The target is a DUF4136 domain-containing protein from a Verrucomicrobiales bacterium.

Target sequence: MKTLLCALLLTATLGCQSGSARVEQLFGGPQTMAALRAPDSTLAWRTSAKFAVKEGTETKGKLADYVILNGPVPVKESISTAIAGLLKKDIYEWNMAKGCEPIPGVAIEYTKGGDKLLIFFCFECDILLTYLNSKRVGGEDFDRIHRALAIEVKKIFTNDPAIQKL

Starting nanobody, numbered sequentially along the chain: EVQLVESGGGVVQPGGSLRLSCAASGSPVRNSSMAWYRQAPGKQRELVALISFNDRTYSADSVKGRFTISRVNAKDTVYLQMNSLRPEDTALYYCYMYANIRREGDHYWGQGTLVTVSS

Co-folded model of the target and the binder:
């Protein structure tokens, strides 16, 4: 069904994407998926949106469009692999309209070669935003993996009360 | 196409109240984050209040306790109740919508409604 639909759309010059092609697009294309599958390194930060941080709070710089509260923290390979395993599956509700203004509490960066895939996670409304080399390339919900993702993130920030409440 | 139309601006004395309205079309308010921004002459545009998709609200410290953002999803309308107005609240007030997280550029702005607070 999906393969036949894609073939028909391609012959009609209309774009058609399978679930795995849509996942690749979310993360910036097939080359960036290599960073997710087999990274050279993985780092994590505690982050927020500037408007959500109390006036006068000291931040530690920025990652893309968001402020750093703490980090980076190296992510163990087992945790990095578990998170990537969740993200690379077709778990996304591609037709859902969700306009939550992001307040991402966690950022995770997968690096391979010269490419940096940076993913922000906002657990308040289960959205993620993807950046390739500091340029926004995608965004989707993660409602279906909220619990599984929270379990792994808790292993990264073990002494963070806000993360441990996820 | 998404359109945001503000109304309710005007001239008011210090200590007075105004209620701004923003009627949205082209995308449902219920699926969006909505906000009011303002810009006074010679200053940068600043966030005044935001109501997120999940009804969580945020306000600038300068208006906290005086301004309240709300929405009525069935009317596709967002409101800013402005109480205890001060001369420094004088600005052009803009409605803002963040309609979709998938790509940059799903941010929409109204044309603004002027609020003047003077004796």
């Amino acid at each position: 069904m999906k393969t036949l639909l894609c073939a028909l759309l391609l012959t009609a010059t209309l774009g058609c994407q399978s679930g795995s092609a849509r996942v690749e697009q979310l993360f910036g294309g097939p080359q960036t998926m290599a960073a997710l599958r087999a990274p050279d390194s993985t780092l994590a930060w505690r982050t927020s949106a500037k408007f959500a941080v109390k006036e006068g709070t000291e931040t530690k710089g920025k990652l893309a469009d968001y402020v750093i509260l703490n980090g980076p923290v190296p992510v163990k390979e087992s945790i990095s692999t578990a998170i990537a395993g969740l993200l690379k599956k077709d778990i996304y509700e591609w037709n859902m309209a969700k306009g939550c203004e992001p307040i991402p509490g966690v950022a995770i960066e997968y690096t391979k070669g010269g490419d940096k895939l940076l993913i922000f996670f906002c657990f308040e409304c289960d959205i993620l935003l993807t950046y390739l080399n500091s340029k926004r390339v995608g965004g989707e919900d993660f409602d279906r993996i909220h619990r599984a993702l929270a379990i792994e993130v808790k292993k990264i920030f073990t002494n963070d009360p806000a993360i441990q409440k996820l | 196409e998404v359109q945001l139309v503000e109304s309710g601006g005007g001239v008011v004395q210090p200590g007075g109240s105004l209620r701004l309205s923003c009627a949205a079309s082209g995308s449902p308010v219920r699926n969006s984050s909505m906000a009011w921004y303002r810009q006074a002459p010679g200053k940068q545009r600043e966030l005044v209040a935001l109501i997120s998709f999940n009804d969580r609200t945020y306000s600038a410290d300068s208006v906290k306790g005086r301004f309240t953002i709300s929405r009525v999803n069935a009317k596709d309308t967002v409101y800013l109740q402005m109480n205890s107005l001060r001369p420094e609240d004088t600005a052009l007030y803009y409605c803002y919508m963040y309609a979709n997280i998938r790509r940059e550029g799903d941010h929409y702005w109204g044309q603004g409604t002027l609020v003047t607070v003077s004796s």

All structures and binding outcomes here are computed predictions, untested by experiment.

## Mutant 1: Y58K/Y98F

Problem: Would Y58K/Y98F hurt the binder's grip compared with the starting design, our first reference?

Solution: Yes, it is predicted to weaken binding, so the reference stays. In the reference, CDR2 Tyr58 rests against target Phe51, Ala52 and Ile103, and CDR3 Tyr98 against target Cys100, Glu101 and Pro102. The mutant cannot be placed reliably. Lysine may suit that nonpolar CDR2 contact poorly, but the mutations cannot be judged separately.

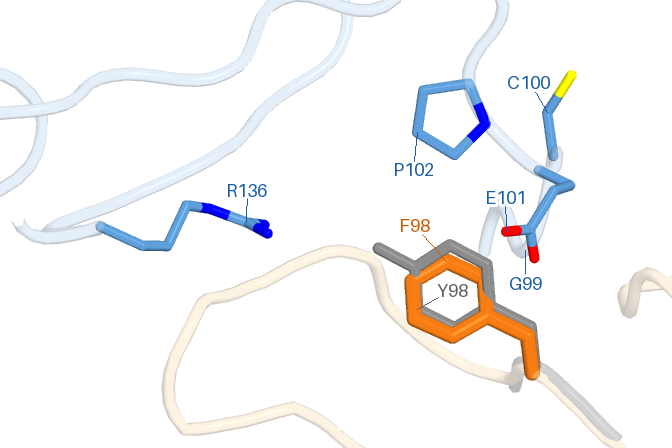
Y98F laid onto the reference pose, with the old side chain gray, the new one orange and target residues, including Cys100, Glu101 and Pro102, blue. These views use one predicted model apiece and draw its polar contacts as dashes; the text counts only contacts that most of the models share.

## Mutant 2: F53L

Problem: Does F53L weaken binding?

Solution: No, it strengthens predicted binding, and this mutant becomes the reference. CDR2 Phe53 lies against target Lys98 and Cys100, whereas leucine meets Gly99 and Cys100. Binder Asn54 also gains a hydrogen bond to the backbone of target Glu124. The smaller hydrophobic side chain may let the loop settle closer.

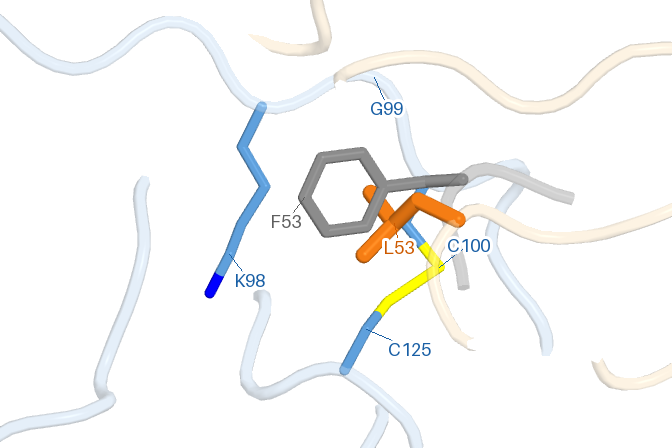
F53L beside target Lys98, Gly99, Cys100 and Cys125.

## Mutant 3: L50E/Y58N

Problem: What's the likely effect of L50E/Y58N?

Solution: A large predicted loss, so neither CDR2 mutation is kept. Binder Leu50 touches target Phe51 and Glu101, while binder Tyr58 covers the Phe51 patch and hydrogen-bonds to target Glu124. No dependable pose emerges for the mutant. Plausibly it both uncovers nonpolar surface and sets a negative charge beside Glu101.

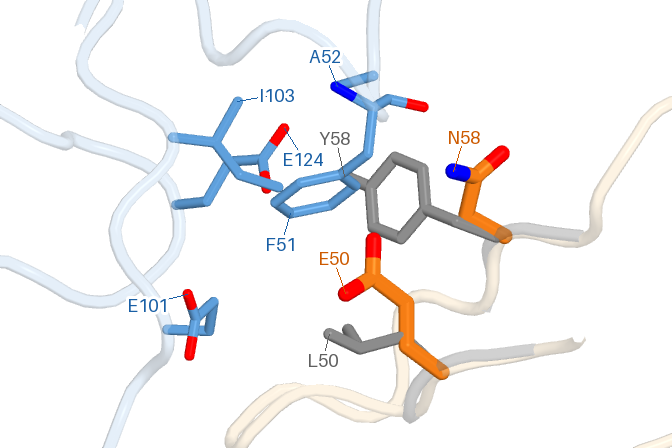
L50E/Y58N laid onto the reference pose near target Phe51, Glu101 and Glu124.

## Mutant 4: N100L

Problem: Does the N100L mutant bind less well than the reference?

Solution: Yes, far less well by prediction, and it is dropped. CDR3 Asn100 only grazes target Lys98 and Gly99, yet leucine leaves the binding mode uncertain. Those faint contacts do not explain the loss; perhaps a polar side chain supports the loop's shape.

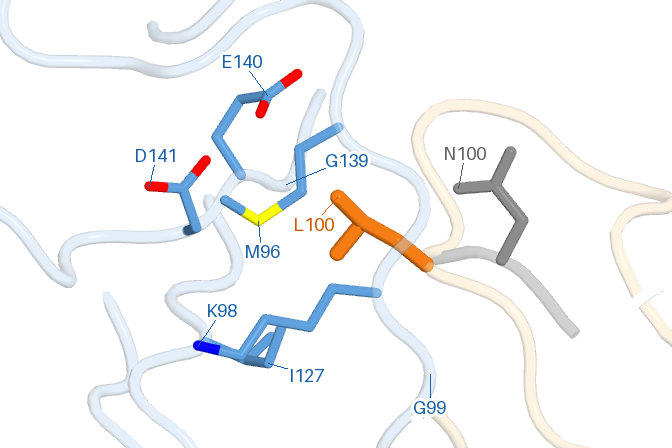
N100L with target Lys98, Gly99, Ile127 and Glu140.

## Mutant 5: S32A/S52N

Problem: Can the S32A/S52N mutant out-bind the reference?

Solution: Yes, by a wide predicted margin, making it the new reference. CDR2 Ser52 has no consistent contact, but asparagine lies against target Glu101 and hydrogen-bonds to its backbone. CDR1 residue 32 just brushes target Gly99 before and after, and binder Asn54 loses its bond to the target Glu124 backbone. The amide's longer reach is a plausible cause, though neither mutation is tested alone.

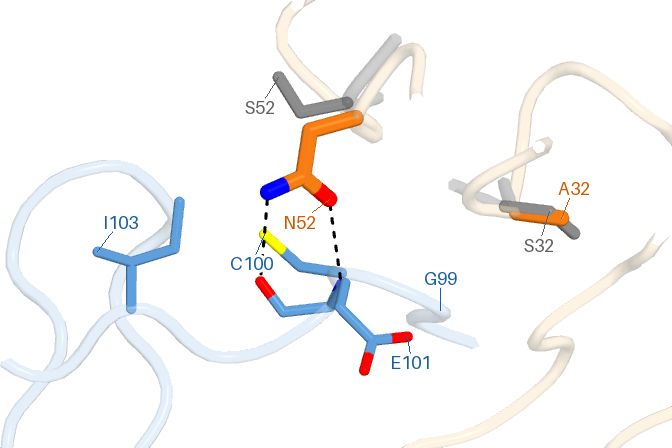
S32A/S52N near target Gly99, Cys100, Glu101 and Ile103.

## Mutant 6: L53D

Problem: Would L53D hurt the binder's grip on the target?

Solution: Yes, it is expected to weaken binding severely, so leucine stays. CDR2 Leu53 sits against target Gly99 and Cys100, while the aspartate mutant has no convincing placement. A carboxylate is costly to strip of water, and this spot probably offers little in return.

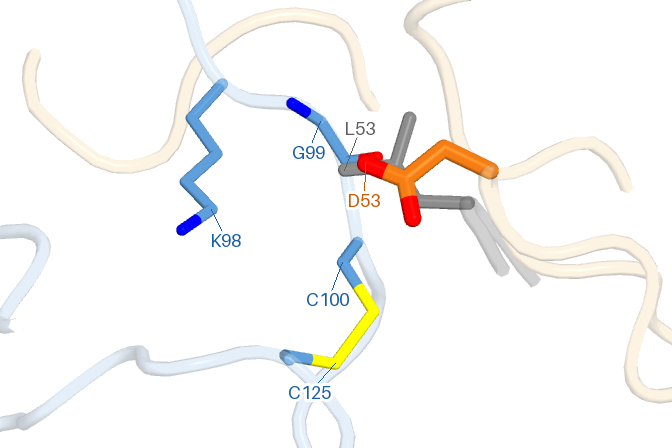
L53D beside target Lys98, Gly99 and Cys100.

## Mutant 7: N100Q/I101V

Problem: Does N100Q/I101V weaken binding?

Solution: No, modelled binding looks unaffected, and the reference stands. In CDR3, Gln100 skims target Lys98 and Gly99 as asparagine does. Binder Val101 keeps isoleucine's packing against target Ile127, Gly139 and Glu140, along with its backbone hydrogen bonds to Lys98 and Arg136. Binder Tyr98 adds contact with target Gly99. Both mutations conserve side-chain chemistry, which probably explains the tie.

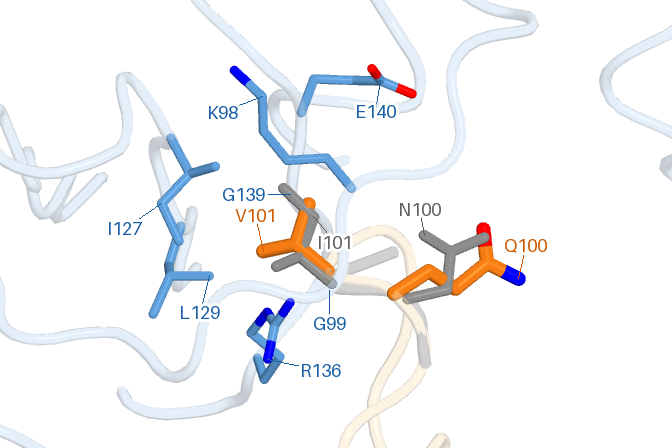
N100Q/I101V among target Lys98, Ile127, Arg136 and Glu140.

## Mutant 8: A32Q/N100E

Problem: What's the likely effect of A32Q/N100E?

Solution: A steep fall in predicted binding, so the pair is discarded. CDR1 Gln32 hydrogen-bonds to the backbone of target Gly99, which alanine hardly reaches, and CDR3 residue 100 remains peripheral. Binder Ser33 and Leu53 gain packing, but Ser33 loses a hydrogen bond to target Gly99, and binder Asn52 stops packing against target Glu101. The added bulk or charge may disturb these central contacts.

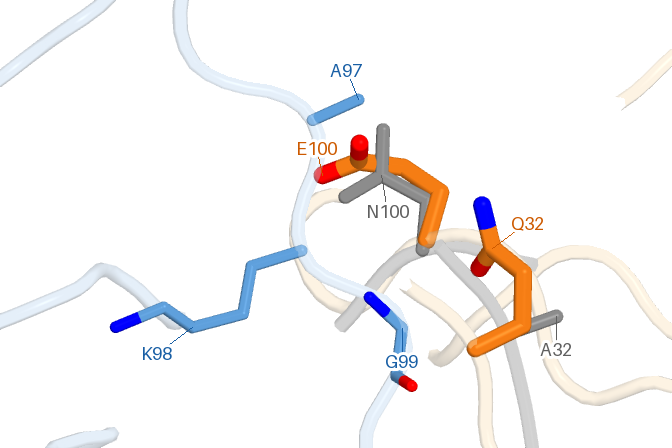
A32Q/N100E alongside target Ala97, Lys98 and Gly99.

## Mutant 9: Y98M/I101L

Problem: Does the Y98M/I101L mutant bind less well than the reference?

Solution: No, it is predicted to bind about as well, and the reference is unchanged. CDR3 Met98 touches target Gly99 in place of tyrosine's Cys100, Glu101 and Pro102. Binder Leu101 keeps the backbone bonds and target Ile127 contact, trading Gly139 and Glu140 for Leu129. Nearby, binder Asn100 gains packing while Arg102 loses some contacts. CDR3 seems able to absorb modest repacking.

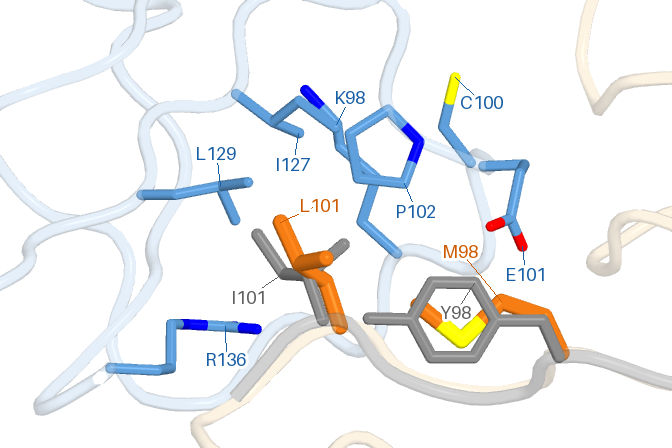
Y98M/I101L with target Cys100, Glu101, Ile127 and Leu129.

## Mutant 10: N52K

Problem: Can the N52K mutant out-bind the reference?

Solution: No, it falls far short in the prediction, and asparagine is retained. CDR2 Asn52 fits against target Glu101 and bonds to its backbone; with lysine, no trustworthy complex emerges. Despite the nearby acid, a long cationic side chain probably cannot reproduce the short amide's geometry.

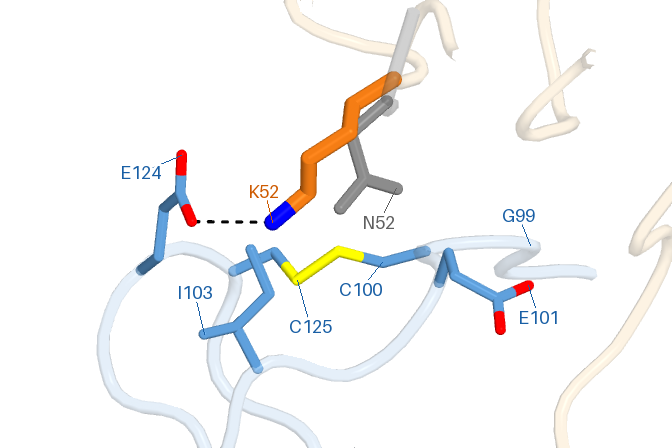
N52K near target Cys100, Glu101 and Glu124.

## Mutant 11: R56S/Y58I

Problem: Would R56S/Y58I hurt the binder's grip?

Solution: Yes, computed binding weakens, so neither CDR2 mutation goes forward. Binder Arg56 forms a salt bridge with target Glu124, which serine scarcely reaches. Binder Ile58 still meets target Phe51 and Ala52 but lacks tyrosine's contact with Ile103 and hydrogen bond to Glu124. Binder Asn54 regains its bond to the Glu124 backbone, apparently too little to compensate.

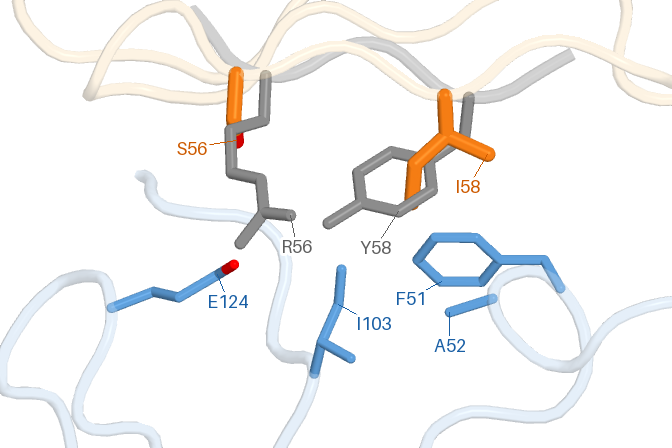
R56S/Y58I with target Phe51, Ala52, Ile103 and Glu124.

## Mutant 12: N54S/Y98N

Problem: Does N54S/Y98N weaken binding?

Solution: No, predicted binding strengthens, and both mutations enter the reference. CDR2 Asn54 hardly contacts target Glu124, whereas serine nestles against it and forms a hydrogen bond. CDR3 Asn98 replaces tyrosine's packing with hydrogen bonds to target Glu101 and the Cys100 backbone. Binder Ile101 gains contact with target Cys100, while binder Arg102 loses bonds to the target Glu93 and Met96 backbones and packing against Glu140. The new polar contacts seem to outweigh these losses, though each mutation's share is unknown.

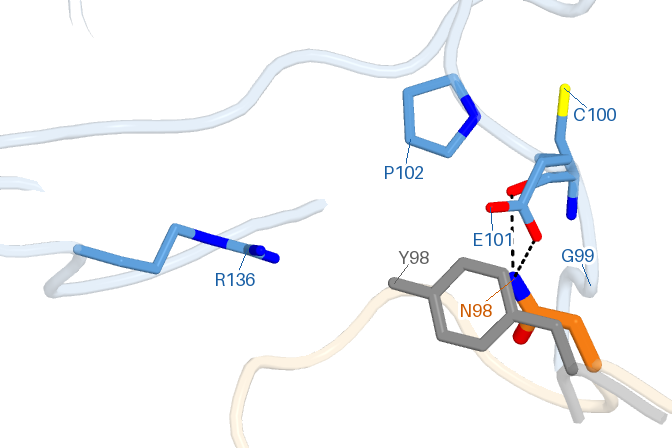
Y98N beside target Cys100, Glu101 and Pro102.

## Mutant 13: S33Y/L50F

Problem: What's the likely effect of S33Y/L50F?

Solution: A major loss of binding is expected, and the reference holds. CDR1 Ser33 hydrogen-bonds to the target backbone at Gly99 and Glu101, and CDR2 Leu50 contacts target Phe51 and Glu101. The mutant's position on the target is unresolved. Aromatic rings may be too large for these close quarters.

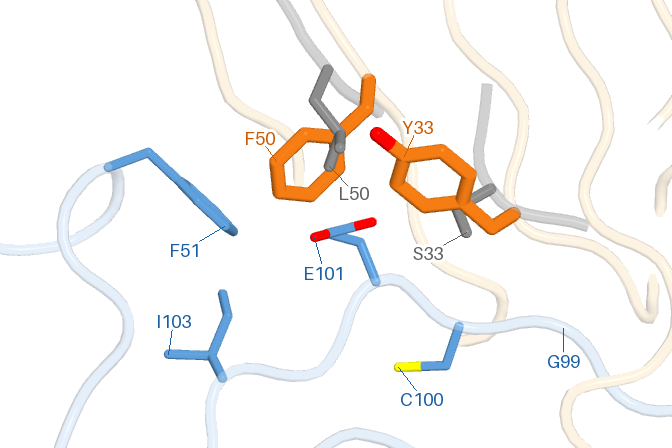
S33Y/L50F near target Phe51, Gly99 and Glu101.

## Mutant 14: S33A/R102G

Problem: Does the S33A/R102G mutant bind less well than the reference?

Solution: Yes, its predicted binding is much poorer, so it is set aside. Alanine removes the hydroxyl that CDR1 Ser33 offers the target backbone. Glycine removes the side chain of CDR3 Arg102, which forms a salt bridge with target Glu140 and bonds to the Trp94 backbone. Either loss could matter, and there is no reliable mutant pose to inspect.

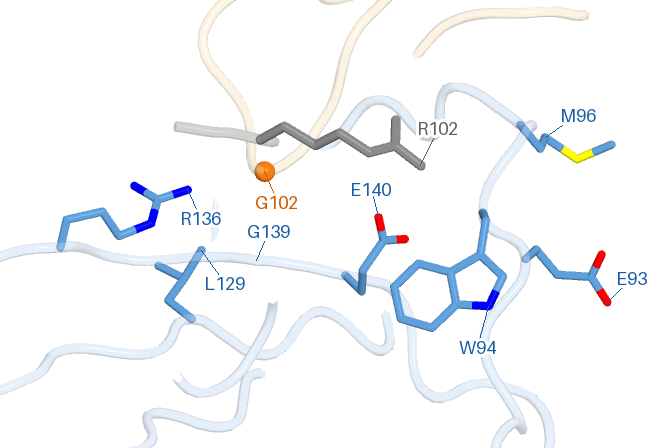
R102G with target Trp94, Met96 and Glu140.

## Mutant 15: S54K

Problem: Can the S54K mutant out-bind the reference?

Solution: No, it is predicted to fall short, so serine stays. CDR2 Ser54 both touches and hydrogen-bonds to target Glu124, while lysine manages only a bond to its backbone. Binder Asn52 also loses packing against target Glu101. No salt bridge appears, suggesting that close fit matters more here than opposite charge.

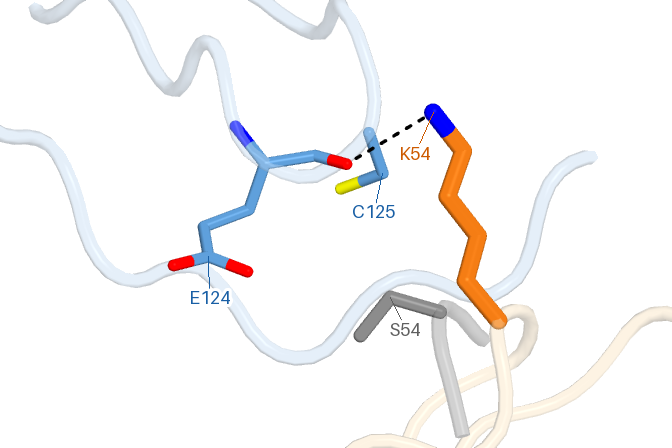
S54K beside target Glu124 and Cys125.

## Mutant 16: N100I/I101R

Problem: Would N100I/I101R hurt the binder's grip?

Solution: Yes, modelled binding drops sharply, and both CDR3 mutations are rejected. Binder Ile100 makes firmer contact with target Ala97 than asparagine does. However, binder Arg101 merely grazes target Lys98 and Arg136, losing isoleucine's backbone bonds to them and its packing around Ile127. A long, charged side chain probably fits badly there, although a hydrophobic residue at binder position 100 may also hurt, as in N100L.

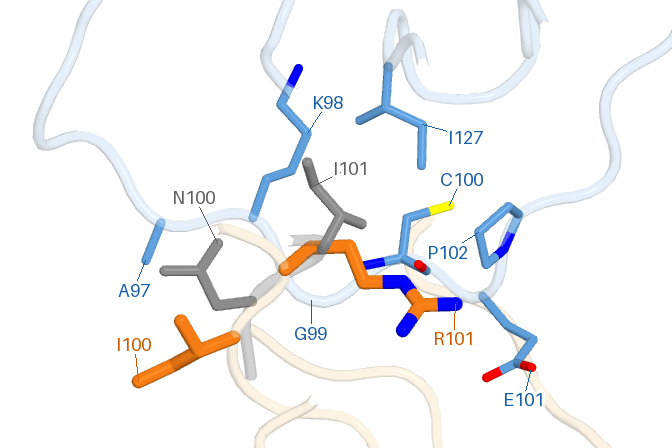
N100I/I101R near target Ala97, Lys98 and Ile127.

## Mutant 17: N98F/N100F

Problem: Does N98F/N100F weaken binding?

Solution: Yes, greatly, according to the prediction, and the reference remains. In CDR3, Asn98 hydrogen-bonds to target Cys100 and Glu101, while binder Asn100 lies at the interface's edge. The mutant yields no credible bound arrangement. Phenylalanine cannot supply those side-chain bonds, and binder position 100 again turns hydrophobic, so both mutations may contribute.

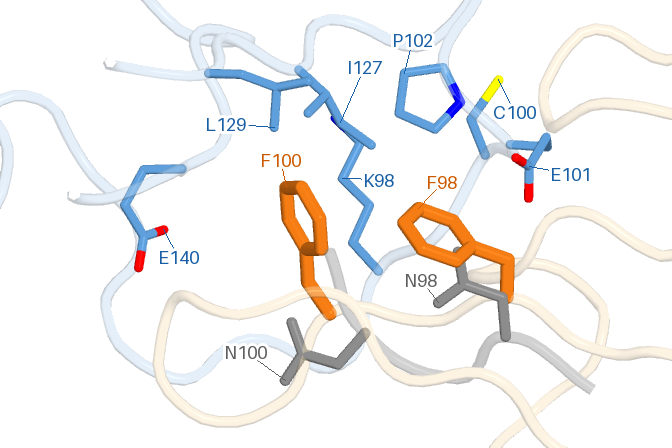
N98F/N100F with target Lys98, Cys100, Glu101 and Ile127.

## Mutant 18: N31Q/R103D

Problem: What's the likely effect of N31Q/R103D?

Solution: No real change is predicted, so the reference is kept. CDR1 residue 31 bonds to target Gly99 backbone to backbone, which glutamine does too. CDR3 Arg103 lies against target Arg136 and bonds to its backbone, whereas aspartate makes no lasting contact. That interaction appears dispensable, at least in this pairing.

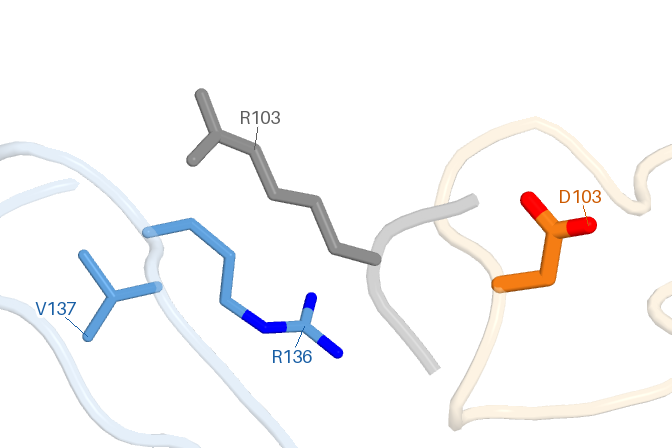
R103D beside target Arg136 and Val137.

## What the target wants

The best design is mutant 12, which carries S32A/S52N/F53L/N54S/Y98N. It is predicted to bind far better than the start, with moderate confidence in the modelled interface.

Final sequence: EVQLVESGGGVVQPGGSLRLSCAASGSPVRNASMAWYRQAPGKQRELVALINLSDRTYSADSVKGRFTISRVNAKDTVYLQMNSLRPEDTALYYCYMNANIRREGDHYWGQGTLVTVSS

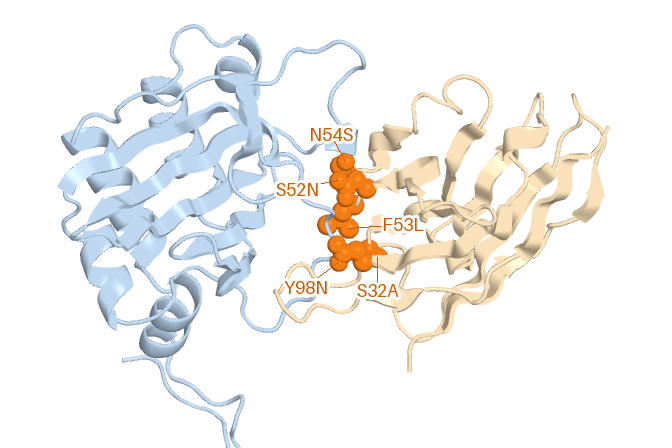
The final complex, with the target pale blue, the binder pale orange and side chains that differ from the start as orange spheres.

The predictions favor a binder that follows the target's Lys98 to Glu101 loop with hydrogen bonds, many to its backbone. Short polar side chains at binder Ser33, Asn52 and Asn98 provide these, helped by the backbones of binder residues 31 and 101. Binder Ser54 extends the network to target Glu124.

Around this core, they favor nonpolar packing: binder Leu50 and Tyr58 on the target's Phe51 patch, leucine at binder position 53, and a branched aliphatic residue at binder position 101 against target Ile127. Binder Arg102 supplies a salt bridge to target Glu140, and binder position 100 fares best as a neutral amide despite its slight contact.

Single mutations argue against lysine at binder positions 52 and 54, aspartate at 53 and leucine at 100. Paired mutations suggest, less firmly, avoiding phenylalanine at 98, arginine at 101, and replacements for Ser33, Leu50, Tyr58 or Arg102.